Nanobody mutations at a site on a bacterial YwbE family protein

A surface that mixes hydrophobic side chains with polar groups poses a chemical problem: a binder must cover the former while replacing any hydrogen bonds to water that it takes from the latter. The target here, a bacterial YwbE family protein, presented such a surface across a loop, strands and a helical stretch. All structures and binding outcomes were computed, and none was measured.

Target sequence: MYLPGTRIEVKVKIDLPANEKIEPGTKGTVLSTVKKMVGIAYKIKLDDDREVDIHIVIMKNQTEIIED

Starting nanobody (VHH) sequence: EVQLVESGGRLVRTGGSLRLSCAASGFTFSNGAVGWFRQAPGKEREVVAAIHLDDDFPWHADFVKGRFTISRDNAKNTVYLQMNSLKPEDTAVYYCAAGSLQDFDEEDLYWGQGTQVTVSS

Co-folded model of the target and the binder:
Amino acid sequence: MYLPGTRIEVKVKIDLPANEKIEPGTKGTVLSTVKKMVGIAYKIKLDDDREVDIHIVIMKNQTEIIED
Amino acid sequence: EVQLVESGGRLVRTGGSLRLSCAASGFTFSNGAVGWFRQAPGKEREVVAAIHLDDDFPWHADFVKGRFTISRDNAKNTVYLQMNSLKPEDTAVYYCAAGSLQDFDEEDLYWGQGTQVTVSS
């Protein structure tokens, strides 16, 4: 479970709808959870100002919690 | 090339069991998943279950929990939907679909042609 305000860094490229991507090294802040068709995602404010939903499985496998 | 082929749909009695198969190949999705969807006459298509291909983590819709189980074989080329305690309301065309988990809500997925399941009273 990722609490709001948790800082994360993307370690493996994340594909998003509409051919968008989050590149490794991108950082962001957890805002909340979001219910999806399949399971739960986290709403993330990326440091590049995009707001994205990242599925919990992808958060666990492709991001790391950081202290910055 | 993405290929998805469902099989196993047939007529069964209420209370019966049936296993659907989805032969799924030709893709390398980041965070890939295979899902089973169904569409009954006059209803919108709905997700039934999904499995994450990286770790075989399953997900089931609440209306099928305890009755349906999604799984994948050791070769990781076939995804199954085991359907137990079937009811007439489970009658539908069942589709398998594949894509990134991030694409499921838009249903921007690769789709099979469907297999008919009919549950008689």

Numbering runs sequentially along each chain, without an antibody scheme, and residues belong to the binder unless marked as the target's. Each round placed a mutation in the best design so far, called the baseline.

Round 1. Q102L replaced a CDR3 glutamine that hydrogen-bonded to the backbone of target Asp53 and His55 and rested against target Ile58. Under this mutation, predicted binding was worse, and Gln102 stayed. The variant could not be placed reliably on the target, so its contacts were unknown. A leucine side chain cannot form hydrogen bonds, which plausibly made it a poor partner for exposed backbone.

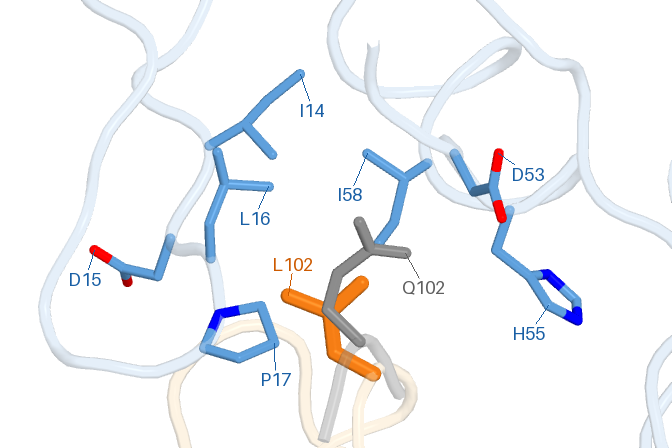
Q102L near target Asp53, His55 and Ile58, with the old side chain in gray, the new one in orange and target residues in blue. In every panel, a dashed line is a polar contact in that particular model; the text counts only contacts that most of the models share.

Round 2. D105Y altered a CDR3 aspartate that lay against target Lys36 and Met37, forming a salt bridge with the lysine and a hydrogen bond to the methionine's backbone. Were the binder to take it on, the predicted result would be a large loss of binding, so Asp105 remained. No dependable binding geometry emerged. Either the lost charge or the added bulk could have been responsible.

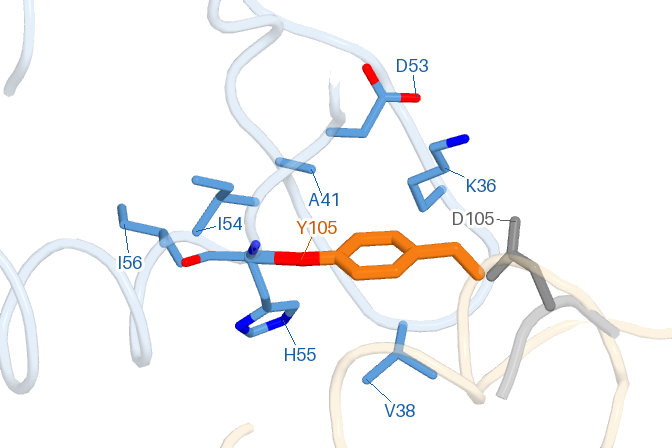
D105Y with nearby target residues, including Lys36 and Val38.

Round 3. A50H enlarged a CDR2 alanine that touched target Val38. Should it be adopted, the target was expected to be held more weakly, and the alanine was kept. The modelled placement was uncertain, but an imidazole ring may have been too large for a space where a methyl group already reached the target loop.

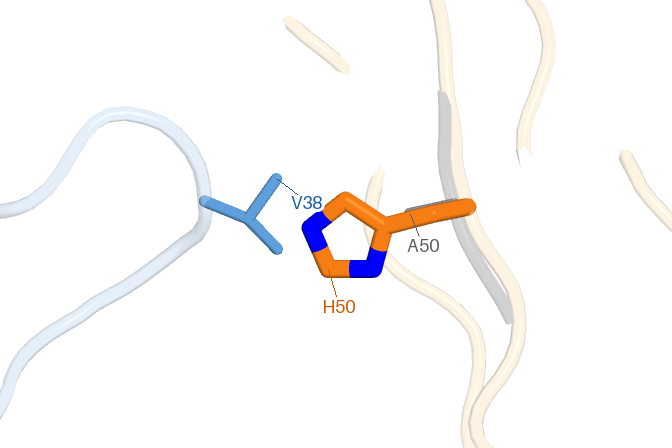
A50H beside target Val38, with the variant superimposed on the earlier design's pose.

Round 4. D55Y changed a CDR2 aspartate that only grazed target Val57 and Asn61. The computed binding outcome, relative to the baseline, was a large gain, and the mutation was carried forward. Tyr55 lay against target Val57, Asn61 and Gln62 and hydrogen-bonded to that glutamine. Binder Phe57 also gained contact with target Val38, His55 and Val57, while binder His52 left target Val57. The ring probably covered helical surface that aspartate could scarcely reach, and may have helped seat Phe57.

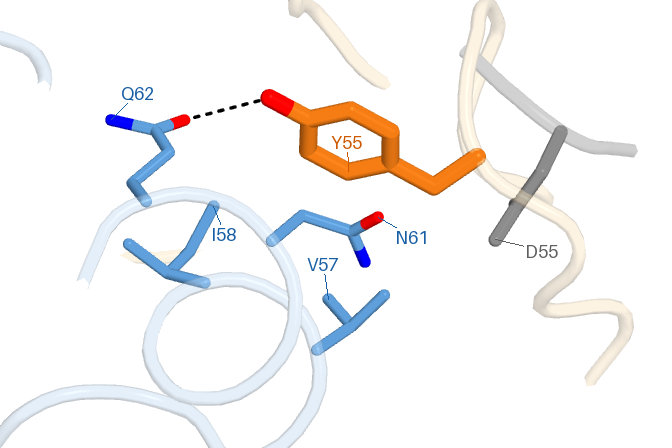
D55Y with target Val57, Ile58, Asn61 and Gln62.

Round 5. Y55N exchanged that tyrosine, in contact with target Val57, Asn61 and Gln62, for a small neutral amide. The variant was predicted to bind far more weakly than the baseline and was set aside. Asn55 made no lasting contact, and binder Phe57 lost its hold on target Val38, His55 and Val57. This suggested that removing aspartate's charge did not account for tyrosine's benefit.

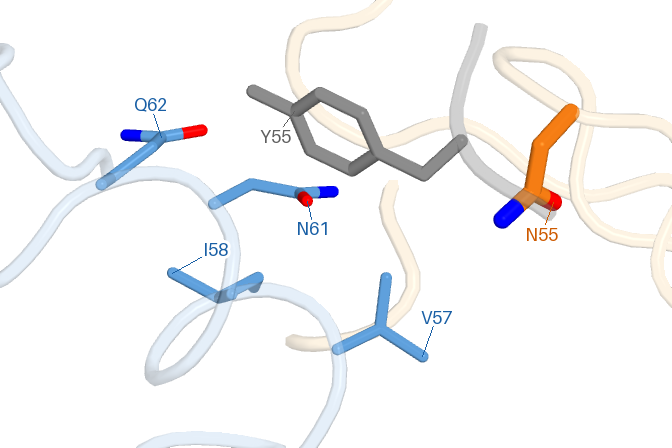
Y55N with target Val57, Ile58, Asn61 and Gln62.

Round 6. L101I moved the branch point of a CDR3 side chain that touched target Val38 and His55. Under L101I, predicted binding was better, and the variant became the baseline. Ile101 met target His55 and Val57. Binder His52 regained target Val57, binder Phe57 shifted from target Val38 to target Ile56, and binder Gln102 traded its earlier hydrogen bonding for the backbone of target Asp15. Because leucine and isoleucine are similar in size and hydrophobicity, shape was the likely cause.

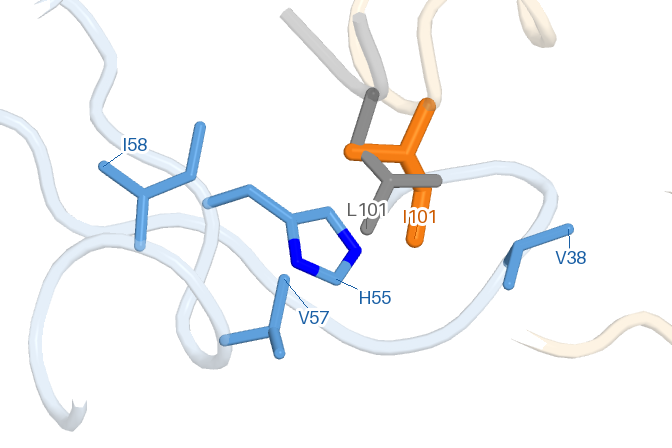
L101I among target Val38, His55, Val57 and Ile58.

Round 7. P58T replaced a CDR2 proline that had no persistent contact with the target. Were the binder to take it on, essentially no change in binding would be expected, so Pro58 stayed. Thr58 likewise remained clear of the target. Binder Phe57 exchanged target Ile56 for target Val38, and binder Trp59 lost target Met37. The rigidity of proline was apparently not essential here.

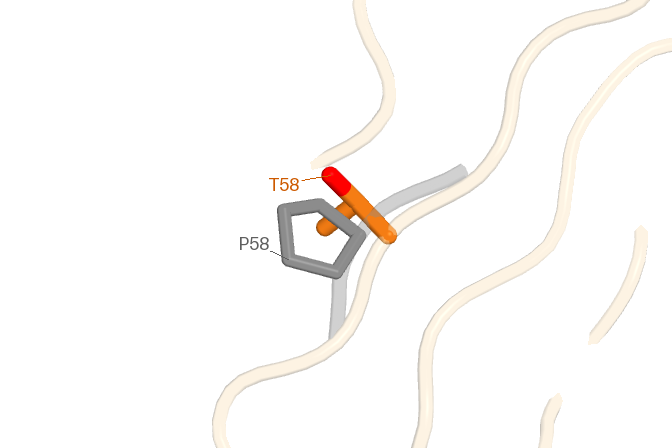
P58T, with no target residue near enough to be drawn.

Round 8. N31S shortened a CDR1 asparagine that touched target Ile58 and hydrogen-bonded to target Gln62. Should it be adopted, the target was predicted to be held about equally tightly, and the baseline stood. Ser31 had no stable contact, binder Ser30 let go of target Asp15, and binder Phe57 left target Ile56. New contacts may have compensated: Ile101 reached target Ile58, while Gln102 touched target Asp15 and bonded to the backbone of target Asp53.

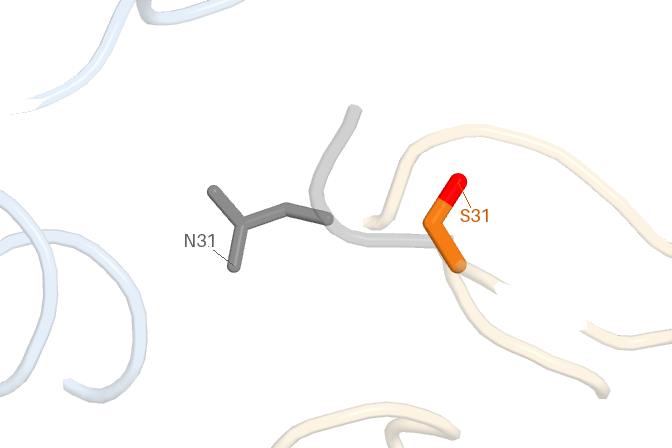
N31S, with the old binder superimposed on the new pose and no target residue near enough to be drawn.

Round 9. D108N neutralized a CDR3 aspartate that did not consistently touch the target. The computed binding outcome against the baseline was a gain, and the mutation joined D55Y+L101I. Asn108 also stayed off the target. Ile101 reached target Ile58, and Gln102 returned from the backbone of target Asp15 to that of target Asp53 and His55. Binder Trp59 and Asp105 lost their packing against target Met37 and Lys36, respectively. An indirect effect on loop shape or charge was possible, but the contacts did not establish a cause.

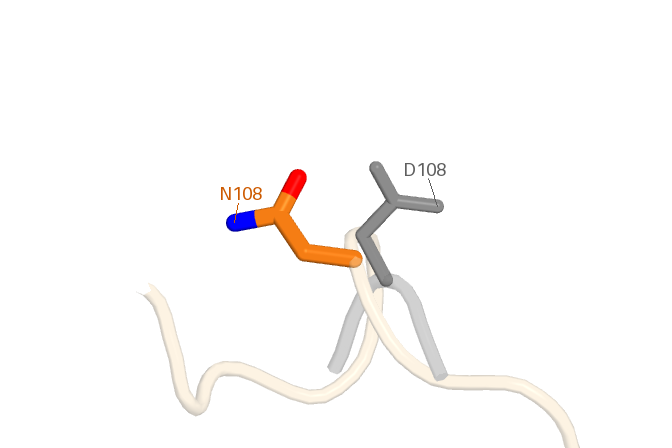
D108N, with no target residue within drawing range.

Round 10. Q102Y put a ring in place of the glutamine that bonded to the backbone of target Asp53 and His55 and touched target Ile58. The variant was expected to show weaker binding than the baseline and was dropped. Tyr102 lay against target Leu16, Pro17 and Ile58 and kept the bond to target Asp53, but lost that to target His55. Binder Phe57 gained target Val38. The extra packing seemingly could not replace the fit of glutamine's amide, which can both donate and accept hydrogen bonds.

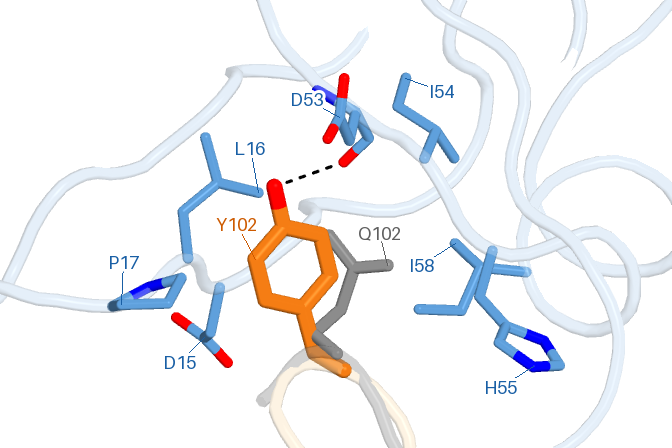
Q102Y with target Leu16, Pro17, Asp53, His55 and Ile58.

Round 11. Y55N, now in the D55Y+L101I+D108N background, again removed the ring lying on target Val57, Asn61 and Gln62. Under this mutation, modelled binding was far worse, and Tyr55 was retained. Asn55 found no steady partner, and binder Phe57 came away from target His55, Ile56 and Val57. As in round 5, the placement of Phe57 appeared to depend on the tyrosine.

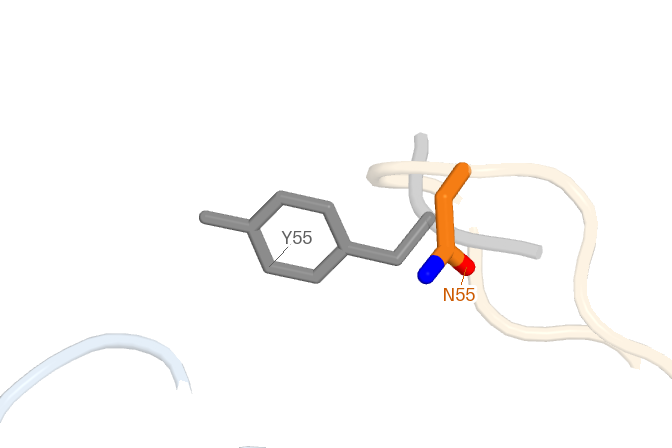
Y55N, with the old binder overlaid on the new pose and no target residue within drawing range.

Round 12. Y55S substituted serine for the same tyrosine, which covered target Val57 and Asn61 and hydrogen-bonded to target Gln62. Were the binder to take it on, a large loss of binding would be expected, so the baseline was unchanged. Ser55 merely brushed target Val57 and Asn61. Binder Phe57 lost target His55 and Ile56, and binder Ile101 lost target Val57. A hydroxyl was probably of little use without the ring's reach and surface.

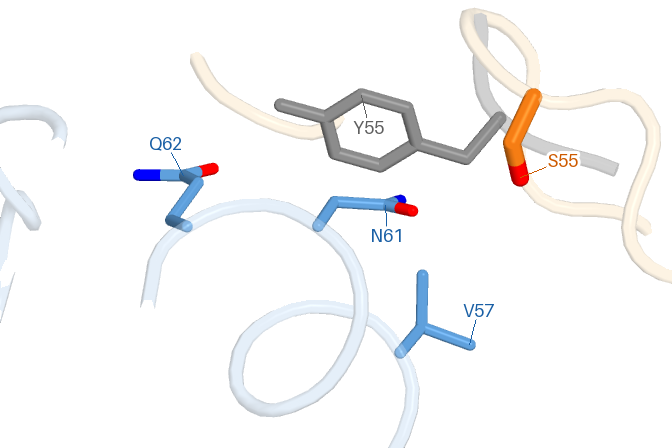
Y55S with target Val57, Asn61 and Gln62.

Round 13. F57Y added a hydroxyl to the CDR2 ring that rested on target His55, Ile56 and Val57. Should it be adopted, the target was predicted to be held about as tightly as before, and Phe57 stayed. Tyr57 touched the same residues, suggesting that the ring did the work and the hydroxyl was simply tolerated.

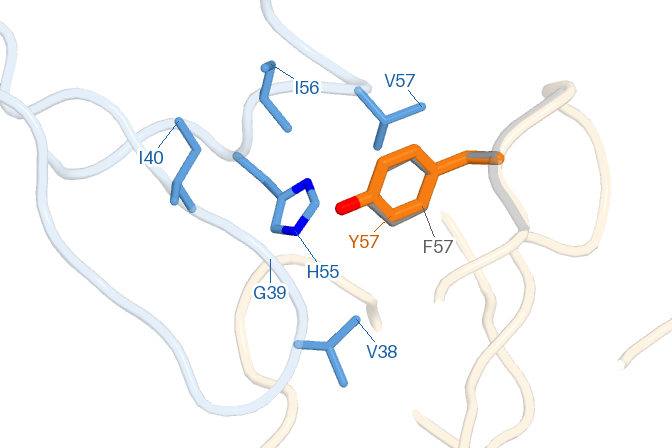
F57Y with nearby target residues, including His55, Ile56 and Val57.

Round 14. S30T added a methyl group to a CDR1 serine that touched and hydrogen-bonded to target Asp15. The predicted binding outcome against the baseline was a wash, and Ser30 was kept. Thr30 preserved these interactions, presumably because either residue could offer a hydroxyl to the aspartate.

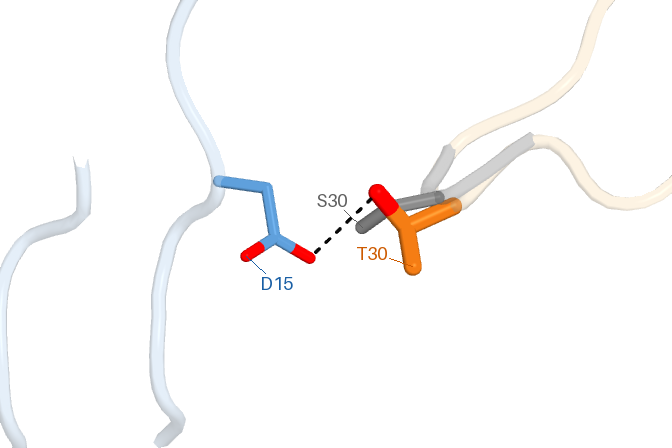
S30T beside target Asp15.

Round 15. Q102L was revisited in the current baseline, where the glutamine bonded to the backbone of target Asp53 and His55 and met target Ile58. The variant was computed to bind more weakly and was not kept. Leu102 retained contact with target Ile58 but lost the hydrogen bonding. Together with the tyrosine result, this implied that the position needed a suitable backbone partner more than added hydrophobic surface.

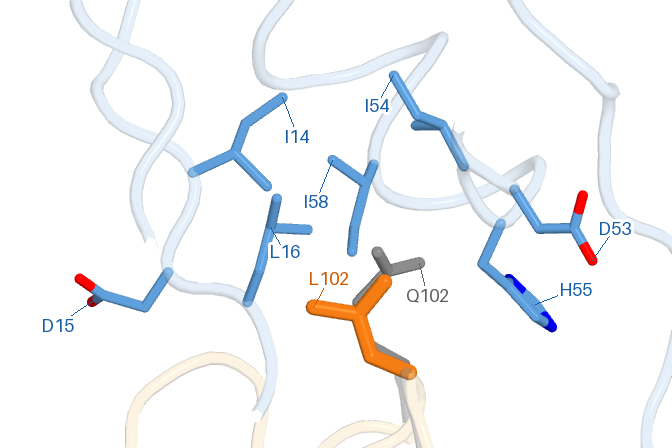
Q102L with surrounding target residues, including Asp53, His55 and Ile58.

Round 16. E106F replaced a CDR3 glutamate that by now only skimmed target Met37. Under E106F, predicted binding was essentially unaffected, and Glu106 remained. Phe106 settled against the methionine, yet the fuller contact brought no evident benefit. The contacts alone did not explain why.

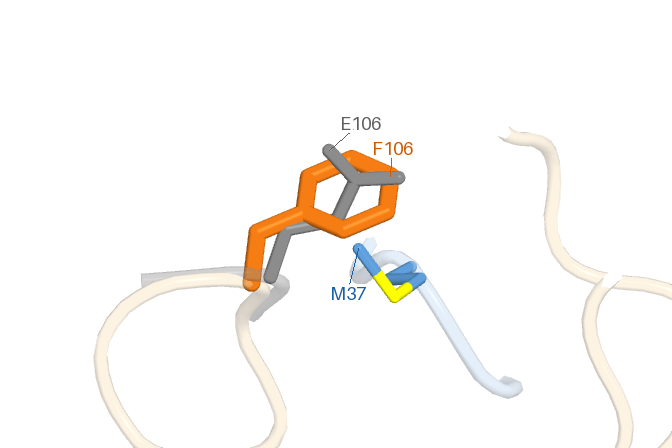
E106F beside target Met37.

Round 17. I101Q introduced an amide where isoleucine nestled against target His55, Val57 and Ile58. Were the binder to take it on, the computed result would be a large loss of binding, so Ile101 stayed. Gln101 hydrogen-bonded to target His55 and still touched it and target Ile58, but lost target Val57. Binder Phe57 left target His55, while binder Glu106 gained target Met37. The new hydrogen bond probably could not repay the cost of placing a polar group in a largely hydrophobic patch.

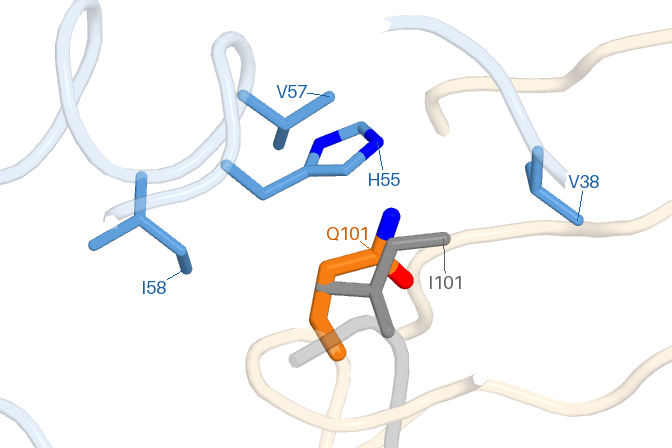
I101Q among target Val38, His55, Val57 and Ile58.

Round 18. F104E placed a carboxylate where a CDR3 phenylalanine leaned on target Val38. The variant was predicted to show weaker binding than the baseline, and Phe104 was retained. Glu104 instead touched target Lys36 and Met37 and hydrogen-bonded to the methionine's backbone. Binder Asn31 lost its bond to target Gln62, and binder His52 left target Val57. Giving up the aromatic cover on target Val38, along with these other losses, likely outweighed the new contacts.

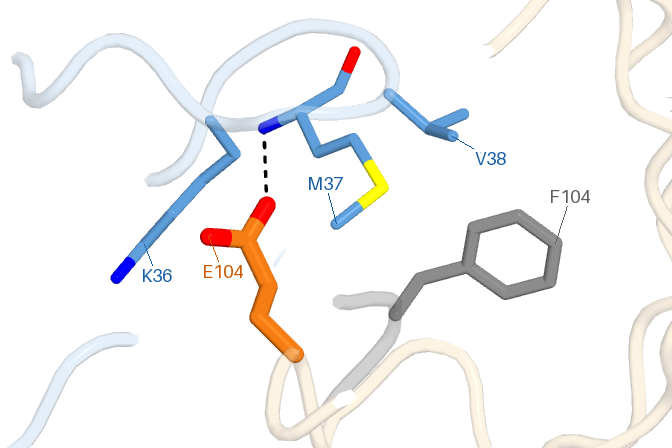
F104E with target Lys36, Met37 and Val38.

The best design overall was D55Y+L101I+D108N. It was predicted to bind far better than the starting nanobody, and its interface was modelled with confidence.

Final sequence: EVQLVESGGRLVRTGGSLRLSCAASGFTFSNGAVGWFRQAPGKEREVVAAIHLDYDFPWHADFVKGRFTISRDNAKNTVYLQMNSLKPEDTAVYYCAAGSIQDFDEENLYWGQGTQVTVSS

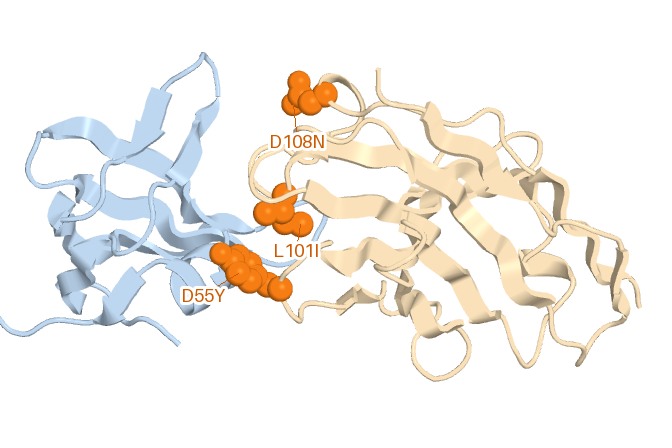
The whole final complex, with the target in pale blue, the binder in pale orange and side chains that differ from the start as orange spheres.

The predictions favored a binder that covered the target's surface from His55 to Gln62 with aromatic and branched hydrophobic side chains. This meant tyrosine at binder position 55, phenylalanine or tyrosine at 57, and isoleucine in preference to leucine at 101. The exposed backbone of target Asp53 and His55 was best served by glutamine at 102. Around target Val38, the preferred residues were a small alanine at 50 and an aromatic phenylalanine at 104. Binder Trp59 also touched that valine, and framework Phe37 and Val47 met target Met37, although these positions were never varied. Away from direct contact, asparagine was favored over aspartate at 108, while the mutations tried at 30, 31, 58 and 106 made little difference.

The predictions disfavored short polar residues at 55, glutamine at 101, leucine or tyrosine at 102, and glutamate at 104. They also disfavored histidine at 50 and tyrosine in place of Asp105, both tested only in the starting design. An added contact or hydrogen bond was not enough to improve predicted binding when it displaced chemistry that already suited the target.